# Shaping a nanobody against a plant kinase domain

The target is a protein kinase domain-containing protein from flowering plants (Mesangiospermae).

Target sequence: MQSGRATAKTDVYSFGVLILEIVSGKRPTDSSFIEKGLNIVGWLNLLVAENRRREIVDPHCEGVQPSSLDSLLLLAIQCVSSIPEDRPTMHRVVQIMESEVTTPCPIDFYDSN

Starting nanobody, numbered sequentially rather than by an antibody scheme: EVQLVESGGGVVQPGGSLRLSCAASGFSLGIYGTSWVRQAPGKGPEWVSSISGILDTILYADSVKGRFTISRDNSKNTLYLQMNSLRPEDTALYYCARDYLGPRRAPSLEGFDHSSQGTLVTVSS

Folding the sequences together gives this model.
């Protein structure tokens, strides 16, 4: 088992990116933000700064309760914090996922073309 | 440092209106959910209303639906509660709280990690 605080915080960050991919329907290398010189976290930060936060959510996430999407988005933002000490532990992440999130977005996690 | 500072409390007659404000600093209301909570004399905390940070999901306690309106101005980082048709049972200390677990109808602070001191609202004839 890999251990250490740096490794645990890296695992949390990667999980945050995964959450963002699920909610947005986009991969980290999606051309829609790569053309702007951004990764998915940079794209998130841009949308928040421009008061366009709702564009984060894939329009096809119709089956997900809004409160679950809000909780998942807040969790992802905390996980990808640029300050590692502000990131939750993986234990906390699992706790939130089990208590707050009922159903992920029905769109495939990755485009299977 | 995360801080929440409320204002707008006072004394009003039944049927009257008040508007509460809650100025946030140290975090963005456009990211974190926030709630209004009230505590009547001799009672425990009662959740009143919430607005989520990202998707602007709004929830109300049944006791205030149709009379209270929560809103937020992200440019001023300020949360509001418009209270109309006030009743004596609305008399309470009102405070705002940050919800780091997402929108919920909790009377306790377990999902609320920061709160304001509170402003007294008294509804009496």
């Amino acid at each position: 088992m890999q251990s250490g605080r740096a490794t645990a915080k890296t695992d949390v960050y990667s999980f945050g990116v995964l959450i963002l991919e699920i909610v947005s329907g986009k991969r980290p290398t999606d051309s829609s933000f790569i053309e702007k010189g951004l990764n998915i976290v940079g794209w998130l930060n841009l949308l928040v700064a421009e008061n366009r936060r709702r564009e984060i959510v894939d329009p096809h996430c119709e089956g997900v309760q809004p409160s679950s999407l809000d909780s998942l988005l807040l969790l992802a933002i905390q996980c990808v914090s640029s300050i590692p000490e502000d990131r939750p532990t993986m234990h906390r992440v699992v706790q939130i996922m089990e208590s707050e999130v009922t159903t992920p977005c029905p769109i495939d996690f990755y485009d299977s073309n | 440092e995360v801080q929440l500072v409320e204002s707008g409390g006072g004394v009003v007659q039944p049927g009257g209106s008040l508007r509460l404000s809650c100025a946030a600093s140290g975090f963005s209301l456009g990211i974190y959910g926030t709630s209004w909570v009230r505590q009547a004399p001799g009672k425990g905390p009662e959740w009143v209303s919430s607005i989520s940070g990202i998707l602007d999901t709004i929830l109300y306690a049944d006791s205030v639906k149709g009379r209270f309106t929560i809103s937020r101005d992200n440019s001023k980082n300020t949360l509001y509660l418009q209270m109309n048709s006030l009743r004596p049972e609305d008399t309470a200390l009102y405070y705002c709280a940050r919800d780091y677990l997402g929108p919920r109808r909790a009377p306790s602070l377990e999902g609320f990690d920061h709160s304001s001191q509170g402003t007294l609202v008294t509804v009496s004839s």

Every structure here is predicted, and every verdict on binding is computed from those structures rather than measured.

## Around the target's Val48 and Gln78

The binder's Ile31 rests against the target's Val48 and Ile77. Does I31F raise, lower or preserve binding? It lowers predicted binding, so the starting design remains the parent. The candidate has no reliable placement on the target, which leaves no contacts to explain the loss.

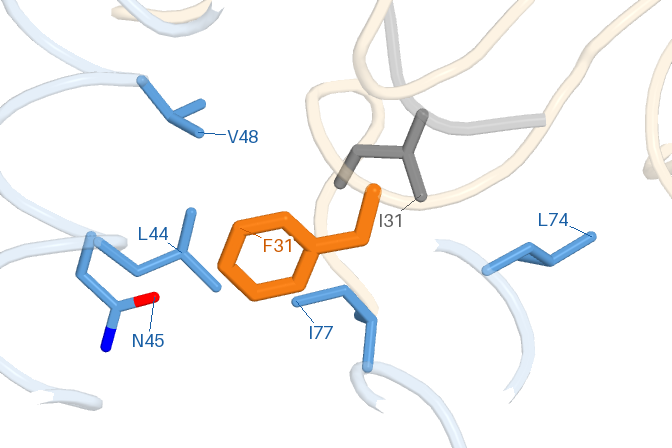
I31F near target Leu44, Asn45, Val48, Leu74 and Ile77, with the old side chain gray, the new one orange and target residues blue. Throughout, dashed lines are the polar contacts of just the one model drawn; the text follows the consensus of the predictions, so the two can differ.

The binder's Tyr100 only grazes the target's Leu74, Gln78 and Arg92. Is Y100T positive, negative or neutral for affinity? Positive, by the prediction, and this candidate becomes the parent. Thr100 makes a backbone hydrogen bond to target Gln78, while binder Leu101 gains contact with target Glu100. A compact side chain may let this loop settle closer to the target.

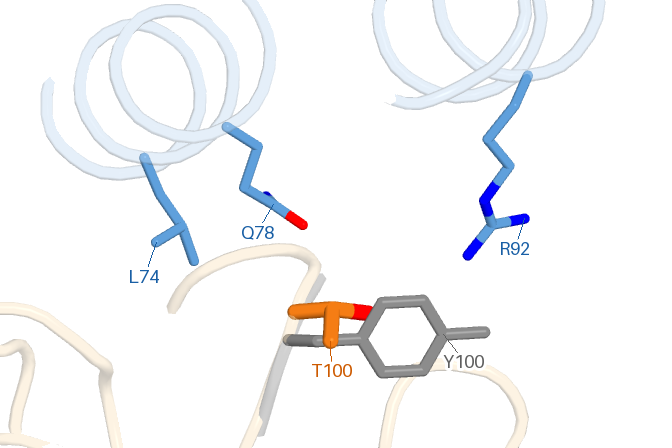
Y100T beside target Leu74, Gln78 and Arg92.

Binder Ile31 still touches target Val48 and Ile77, while binder Leu101 lies against target Ile96 and Glu100 and has a backbone hydrogen bond to Ser71. What should we expect from I31F and L101I together? Greatly improved binding is predicted, and both changes carry forward.

Phe31 spreads across target Leu44, Asn45, Val48 and Ile77, a largely hydrophobic patch that plausibly suits a ring. Ile101 keeps target Ser71 and Glu100 but leaves Ile96. Elsewhere, binder Gly30 and Leu55 lose their backbone hydrogen bonds to target Arg53 and Asp70, respectively, and binder Arg104 loosens from Glu100. Neither change can take sole credit. Since I31F alone hurt the starting design, its effect may depend on the residues at 100 and 101.

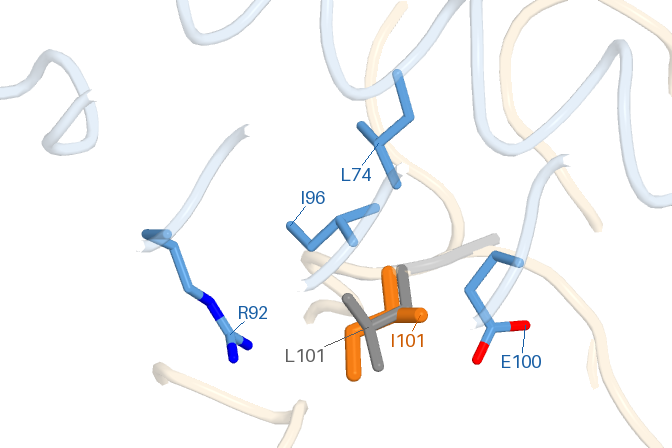
L101I among target Leu74, Arg92, Ile96 and Glu100.

## Hydrogen bonds to the target's Asp70 and Gln78

Binder Thr57 hydrogen-bonds to target Asp70. Does T57H strengthen binding, weaken it or leave it alone? It weakens predicted binding sharply, and Thr57 stays. No trustworthy complex emerges. Threonine's short hydroxyl side chain probably meets the carboxylate at a distance and angle that a histidine ring cannot reproduce.

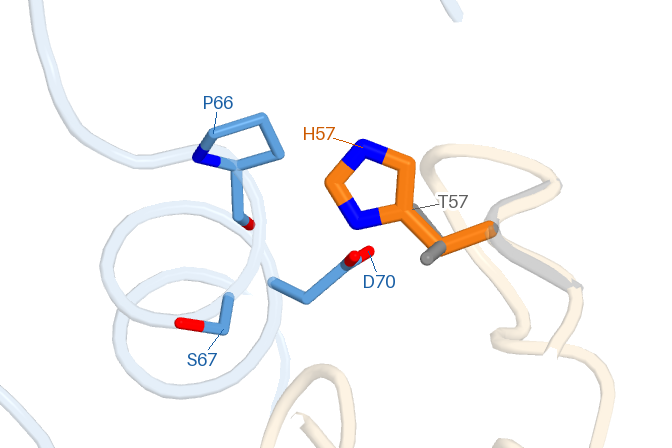
T57H, overlaid on the parent's pose, near target Pro66, Ser67 and Asp70.

Binder Thr100 holds target Gln78 through a backbone hydrogen bond. Is T100H a plus, a minus or neither for affinity? A large minus in the prediction, so the parent stands. The candidate finds no convincing way to dock. Although the bond involves the backbone, a ring here may disturb the loop shape that allows it.

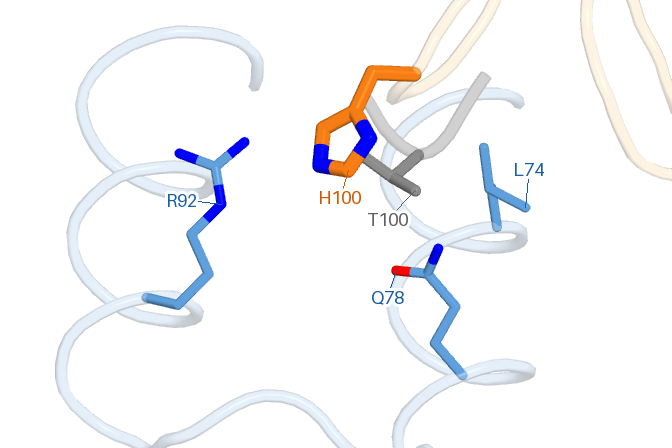
T100H beside target Leu74, Gln78 and Arg92.

Next to that bond between Thr100 and the target, binder Ile101 contacts target Ser71 and Glu100. What is the likely result of T100L with I101L? Predicted binding diminishes, and neither change is kept. Both backbone hydrogen bonds survive, Leu100 leans on target Gln78, and Leu101 regains target Ile96. Binder Asp56 also picks up target Arg54, but binder Tyr32 loses Gln78. The added contacts do not explain the decline, and the blame cannot be assigned to either change.

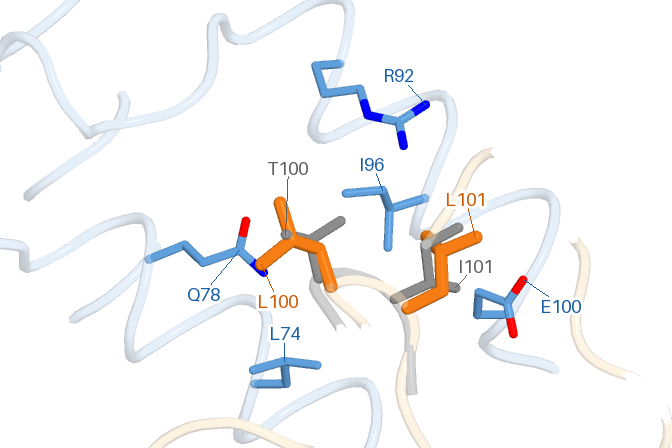
T100L and I101L with target Leu74, Gln78, Arg92, Ile96 and Glu100.

## Near the target's Glu100, Gln78 and Val48

Binder Arg104 now only brushes target Glu100. Does R104E raise, lower or maintain binding? It lowers modelled binding by a wide margin and is dropped. Glu104 makes only faint contact with target Ser67 and Glu100. The likely problem is electrostatic: an acid now sits near another acid, and repulsion does not require tight packing.

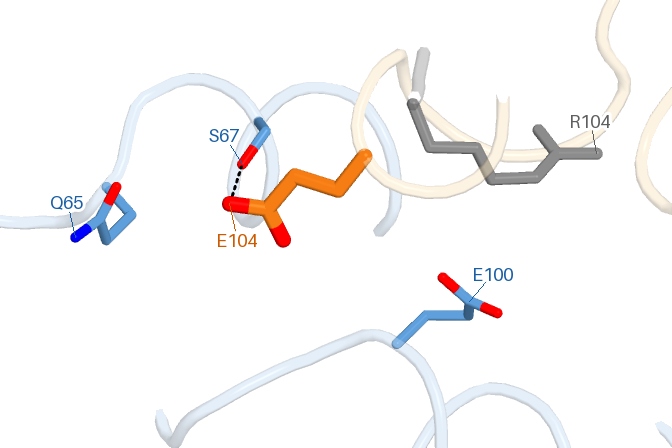
R104E near target Gln65, Ser67 and Glu100.

Binder Thr100, with its backbone bond to target Gln78, began as a tyrosine. Is the reversal T100Y positive, negative or neutral in this parent? Strongly negative for predicted affinity, so threonine remains. The candidate cannot be placed with confidence. As with histidine, the ring may crowd the loop, although the starting design does dock with Tyr100, so the surrounding residues probably matter too.

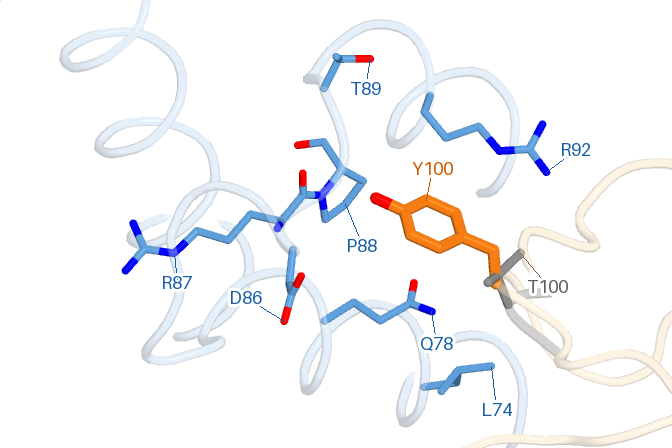
T100Y with target Leu74, Gln78, Arg92 and the stretch from Asp86 to Thr89.

Binder Ser28 sits just within reach of target Val48. What can we expect of S28H? Predicted binding is about unchanged, and the parent keeps its serine. His28 does make fuller contact with Val48, but a touch at what seems to be the rim of the site may bury too little surface to matter.

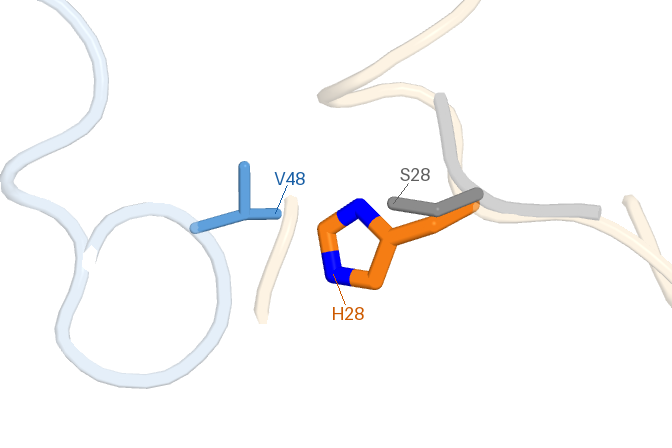
S28H beside target Val48.

## Along the target's Asp70, Leu74 and Arg53

Binder Ser52 both nestles against target Asp70 and hydrogen-bonds to it. Does S52Y move binding up, down or nowhere? Far down, according to the prediction, and Ser52 stays. Tyr52 still touches Asp70 but loses the hydrogen bond, and binder Ile101 loses its backbone bond to target Ser71. Binder Leu55 regains a backbone bond to Asp70, and binder Pro103 meets target Ser67 and Ser71. These gains apparently cannot replace a small hydroxyl positioned right at the carboxylate.

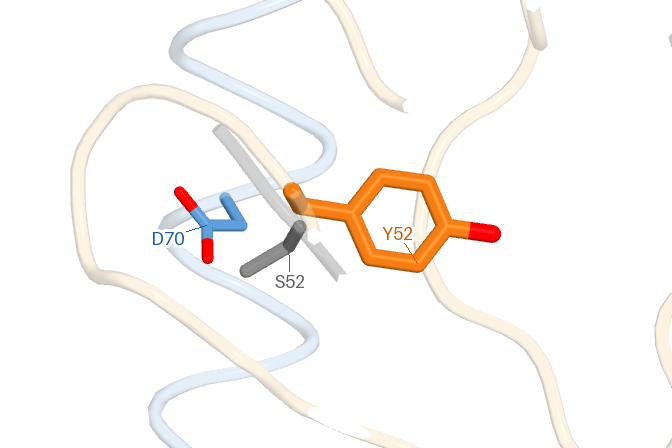
S52Y beside target Asp70.

Binder Asp99 has only a glancing contact with target Leu74. Does D99I count for affinity, against it or neither? Heavily against predicted affinity, so it is set aside. No dependable binding arrangement appears. So slight a contact does not explain the loss, and Asp99 may instead help shape the binder's own loop.

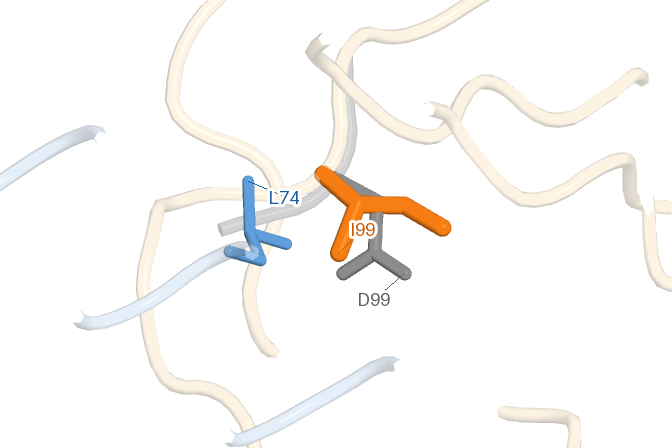
D99I, overlaid on the parent's pose, near target Leu74.

Binder Pro103 sits against target Asp70. What outcome should P103R bring? Binding is predicted to diminish, and proline is retained. Despite its positive charge, Arg103 finds no lasting partner on the target. Binder Arg104 gains packing and a salt bridge with target Glu100, but binder Ile54 loses its backbone hydrogen bond to target Arg53. Proline's rigid ring may keep the loop seated in a way that flexible arginine does not.

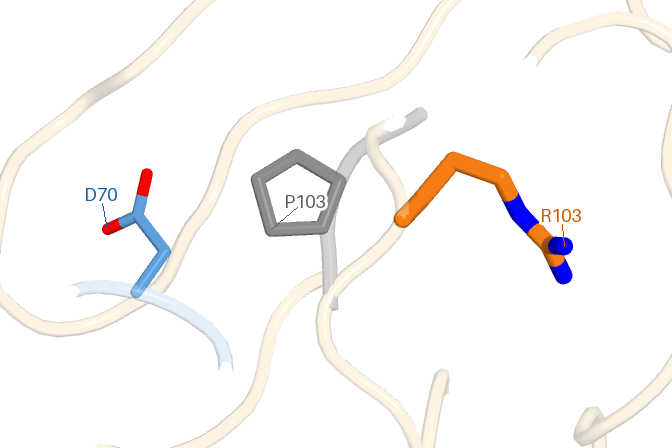
P103R beside target Asp70.

Binder Asp56 forms a salt bridge with target Arg53. Does D56G increase, reduce or preserve binding? It greatly reduces predicted binding, and the parent is unchanged. The candidate's position on the target becomes uncertain. Glycine removes the charge pair and makes the backbone more flexible, and either effect could contribute.

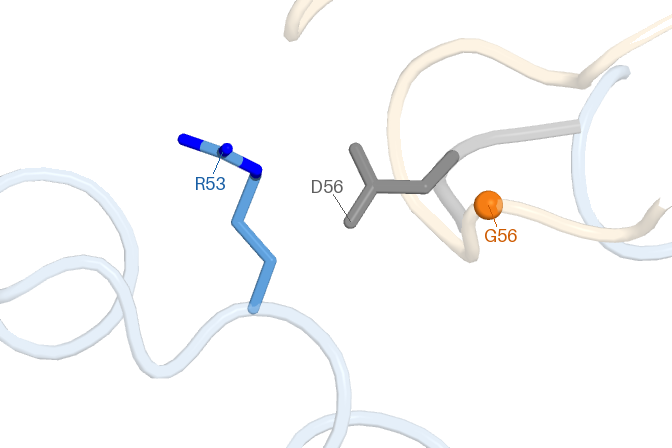
D56G beside target Arg53.

## The binder's CDR1 and CDR3 loops

Binder Phe31 covers target Leu44, Asn45, Val48 and Ile77, while binder Arg104 skims target Glu100. Are F31W and R104Y together positive, negative or neutral? Roughly neutral for computed affinity, and neither is adopted. Trp31 covers the same patch, and Tyr104 lies against target Ser67. Binder Gly30 regains its backbone bond to target Arg53, binder Arg105 reaches target Glu100, and target Ile77 trades contact with binder Ile54 for binder Tyr32. Both changes may be tolerated, or one may offset the other.

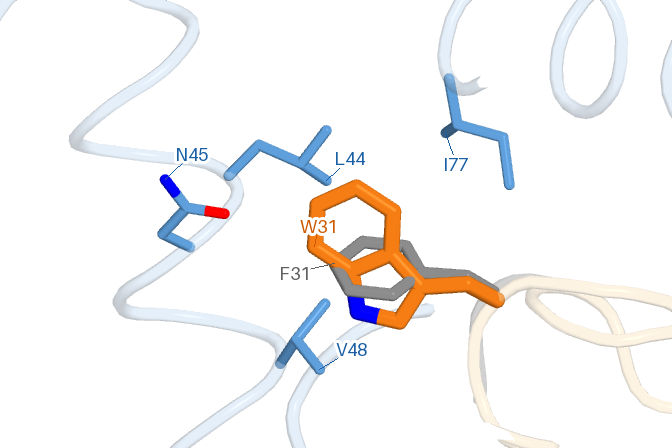
F31W against target Leu44, Asn45, Val48 and Ile77.

Binder Ile101 has a backbone hydrogen bond to target Ser71 and rests on target Glu100. What is the expected effect of I101V? Modelled binding stays about the same, and the parent keeps isoleucine. Val101 preserves both interactions. The two side chains share a branch close to the backbone, and isoleucine's extra carbon seems to add little.

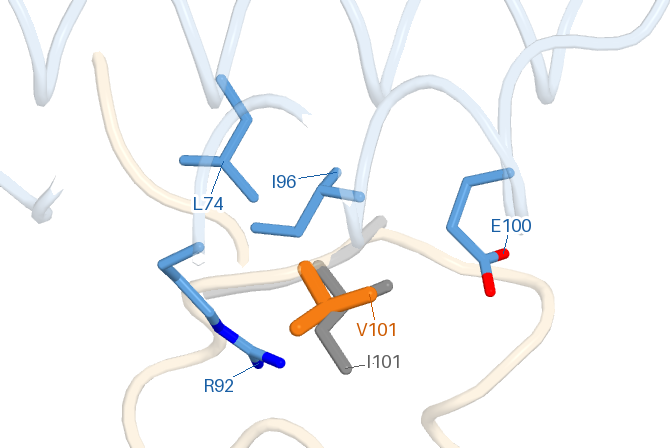
I101V among target Leu74, Arg92, Ile96 and Glu100.

Binder Asp99 still scarcely reaches target Leu74. Does D99L raise, lower or preserve binding? It lowers predicted binding steeply, and Asp99 stays. Again there is no reliable complex. With both leucine and isoleucine faring badly, a structural need for aspartate's charge or polarity looks more plausible, though the target contacts cannot confirm it.

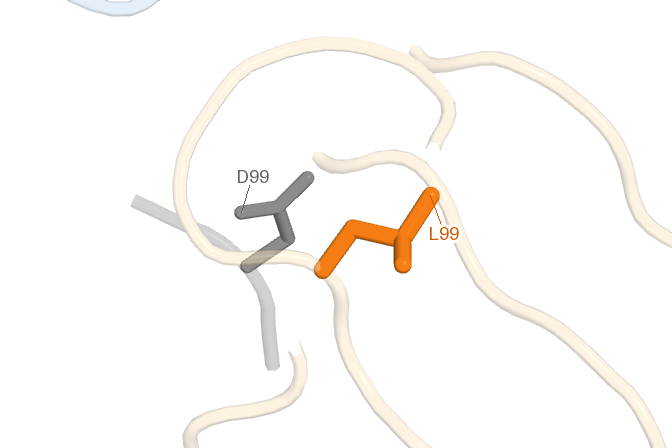
D99L, with no target residue close enough to be drawn.

Binder Gly30 makes only marginal contact with target Val48 and Arg53. Is G30D favorable, unfavorable or neutral for affinity? Favorable in the prediction, and the change is kept. Asp30 presses against Val48 and forms a salt bridge with Arg53, which also pairs with binder Asp56. The added acid probably complements this positive spot, and it may ease repulsion between target Arg53 and the binder's nearby Arg72.

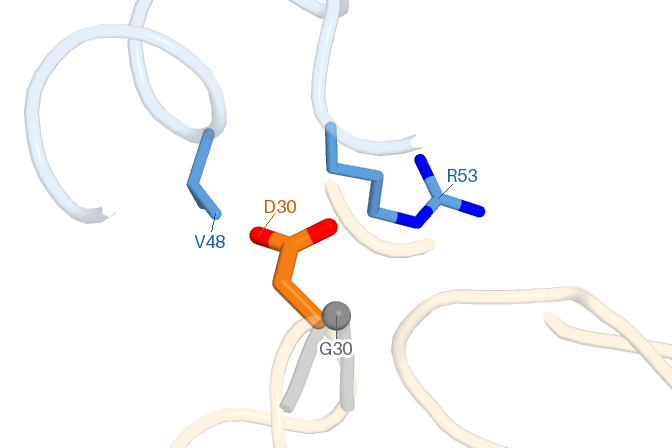
G30D beside target Val48 and Arg53.

## The whole interface

The best design overall carries G30D, I31F, Y100T and L101I. It is predicted to bind far better than the starting nanobody, and its interface is modelled with confidence.

Final sequence: EVQLVESGGGVVQPGGSLRLSCAASGFSLDFYGTSWVRQAPGKGPEWVSSISGILDTILYADSVKGRFTISRDNSKNTLYLQMNSLRPEDTALYYCARDTIGPRRAPSLEGFDHSSQGTLVTVSS

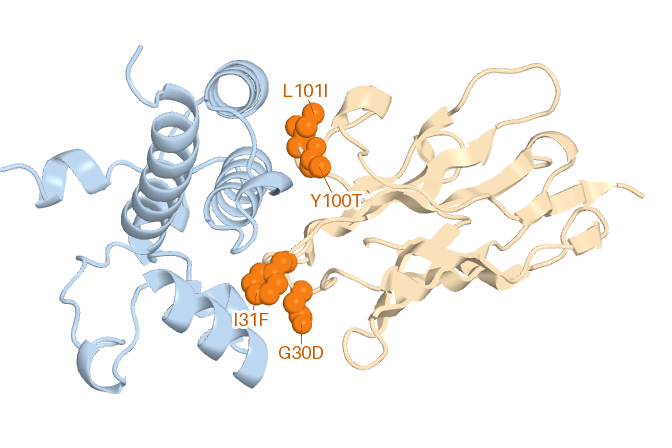
The whole final complex, with the target pale blue, the binder pale orange and side chains that differ from the start as orange spheres.

The predictions favor a binder that meets the target's Arg53 with acids at positions 30 and 56, and the target's Asp70 with small hydroxyl side chains at 52 and 57. Binder Ile54 and Leu55 supply hydrophobic packing across target Leu69, Leu73 and Ile77, while binder residues 53 to 55 make backbone hydrogen bonds with target Arg53 and Arg54. No candidate tests alternatives in that stretch.

At binder position 31, an aromatic ring suits the target patch of Leu44, Val48 and Ile77, though it fares well only in designs that also have Thr100 and isoleucine or valine at 101. Those compact, branched residues go with backbone bonds to target Gln78 and Ser71. The predictions also favor keeping the binder's Asp99 and Pro103, perhaps for the shape they give the loop.

On the binder, they argue against rings at 52, 57 and 100, hydrophobic replacements at 99, glycine at 56, arginine at 103, and an acid at 104 near the target's Glu100. Across these candidates, extra contact alone is a poor guide to predicted binding, and matching side-chain size and charge to each site appears to count for more.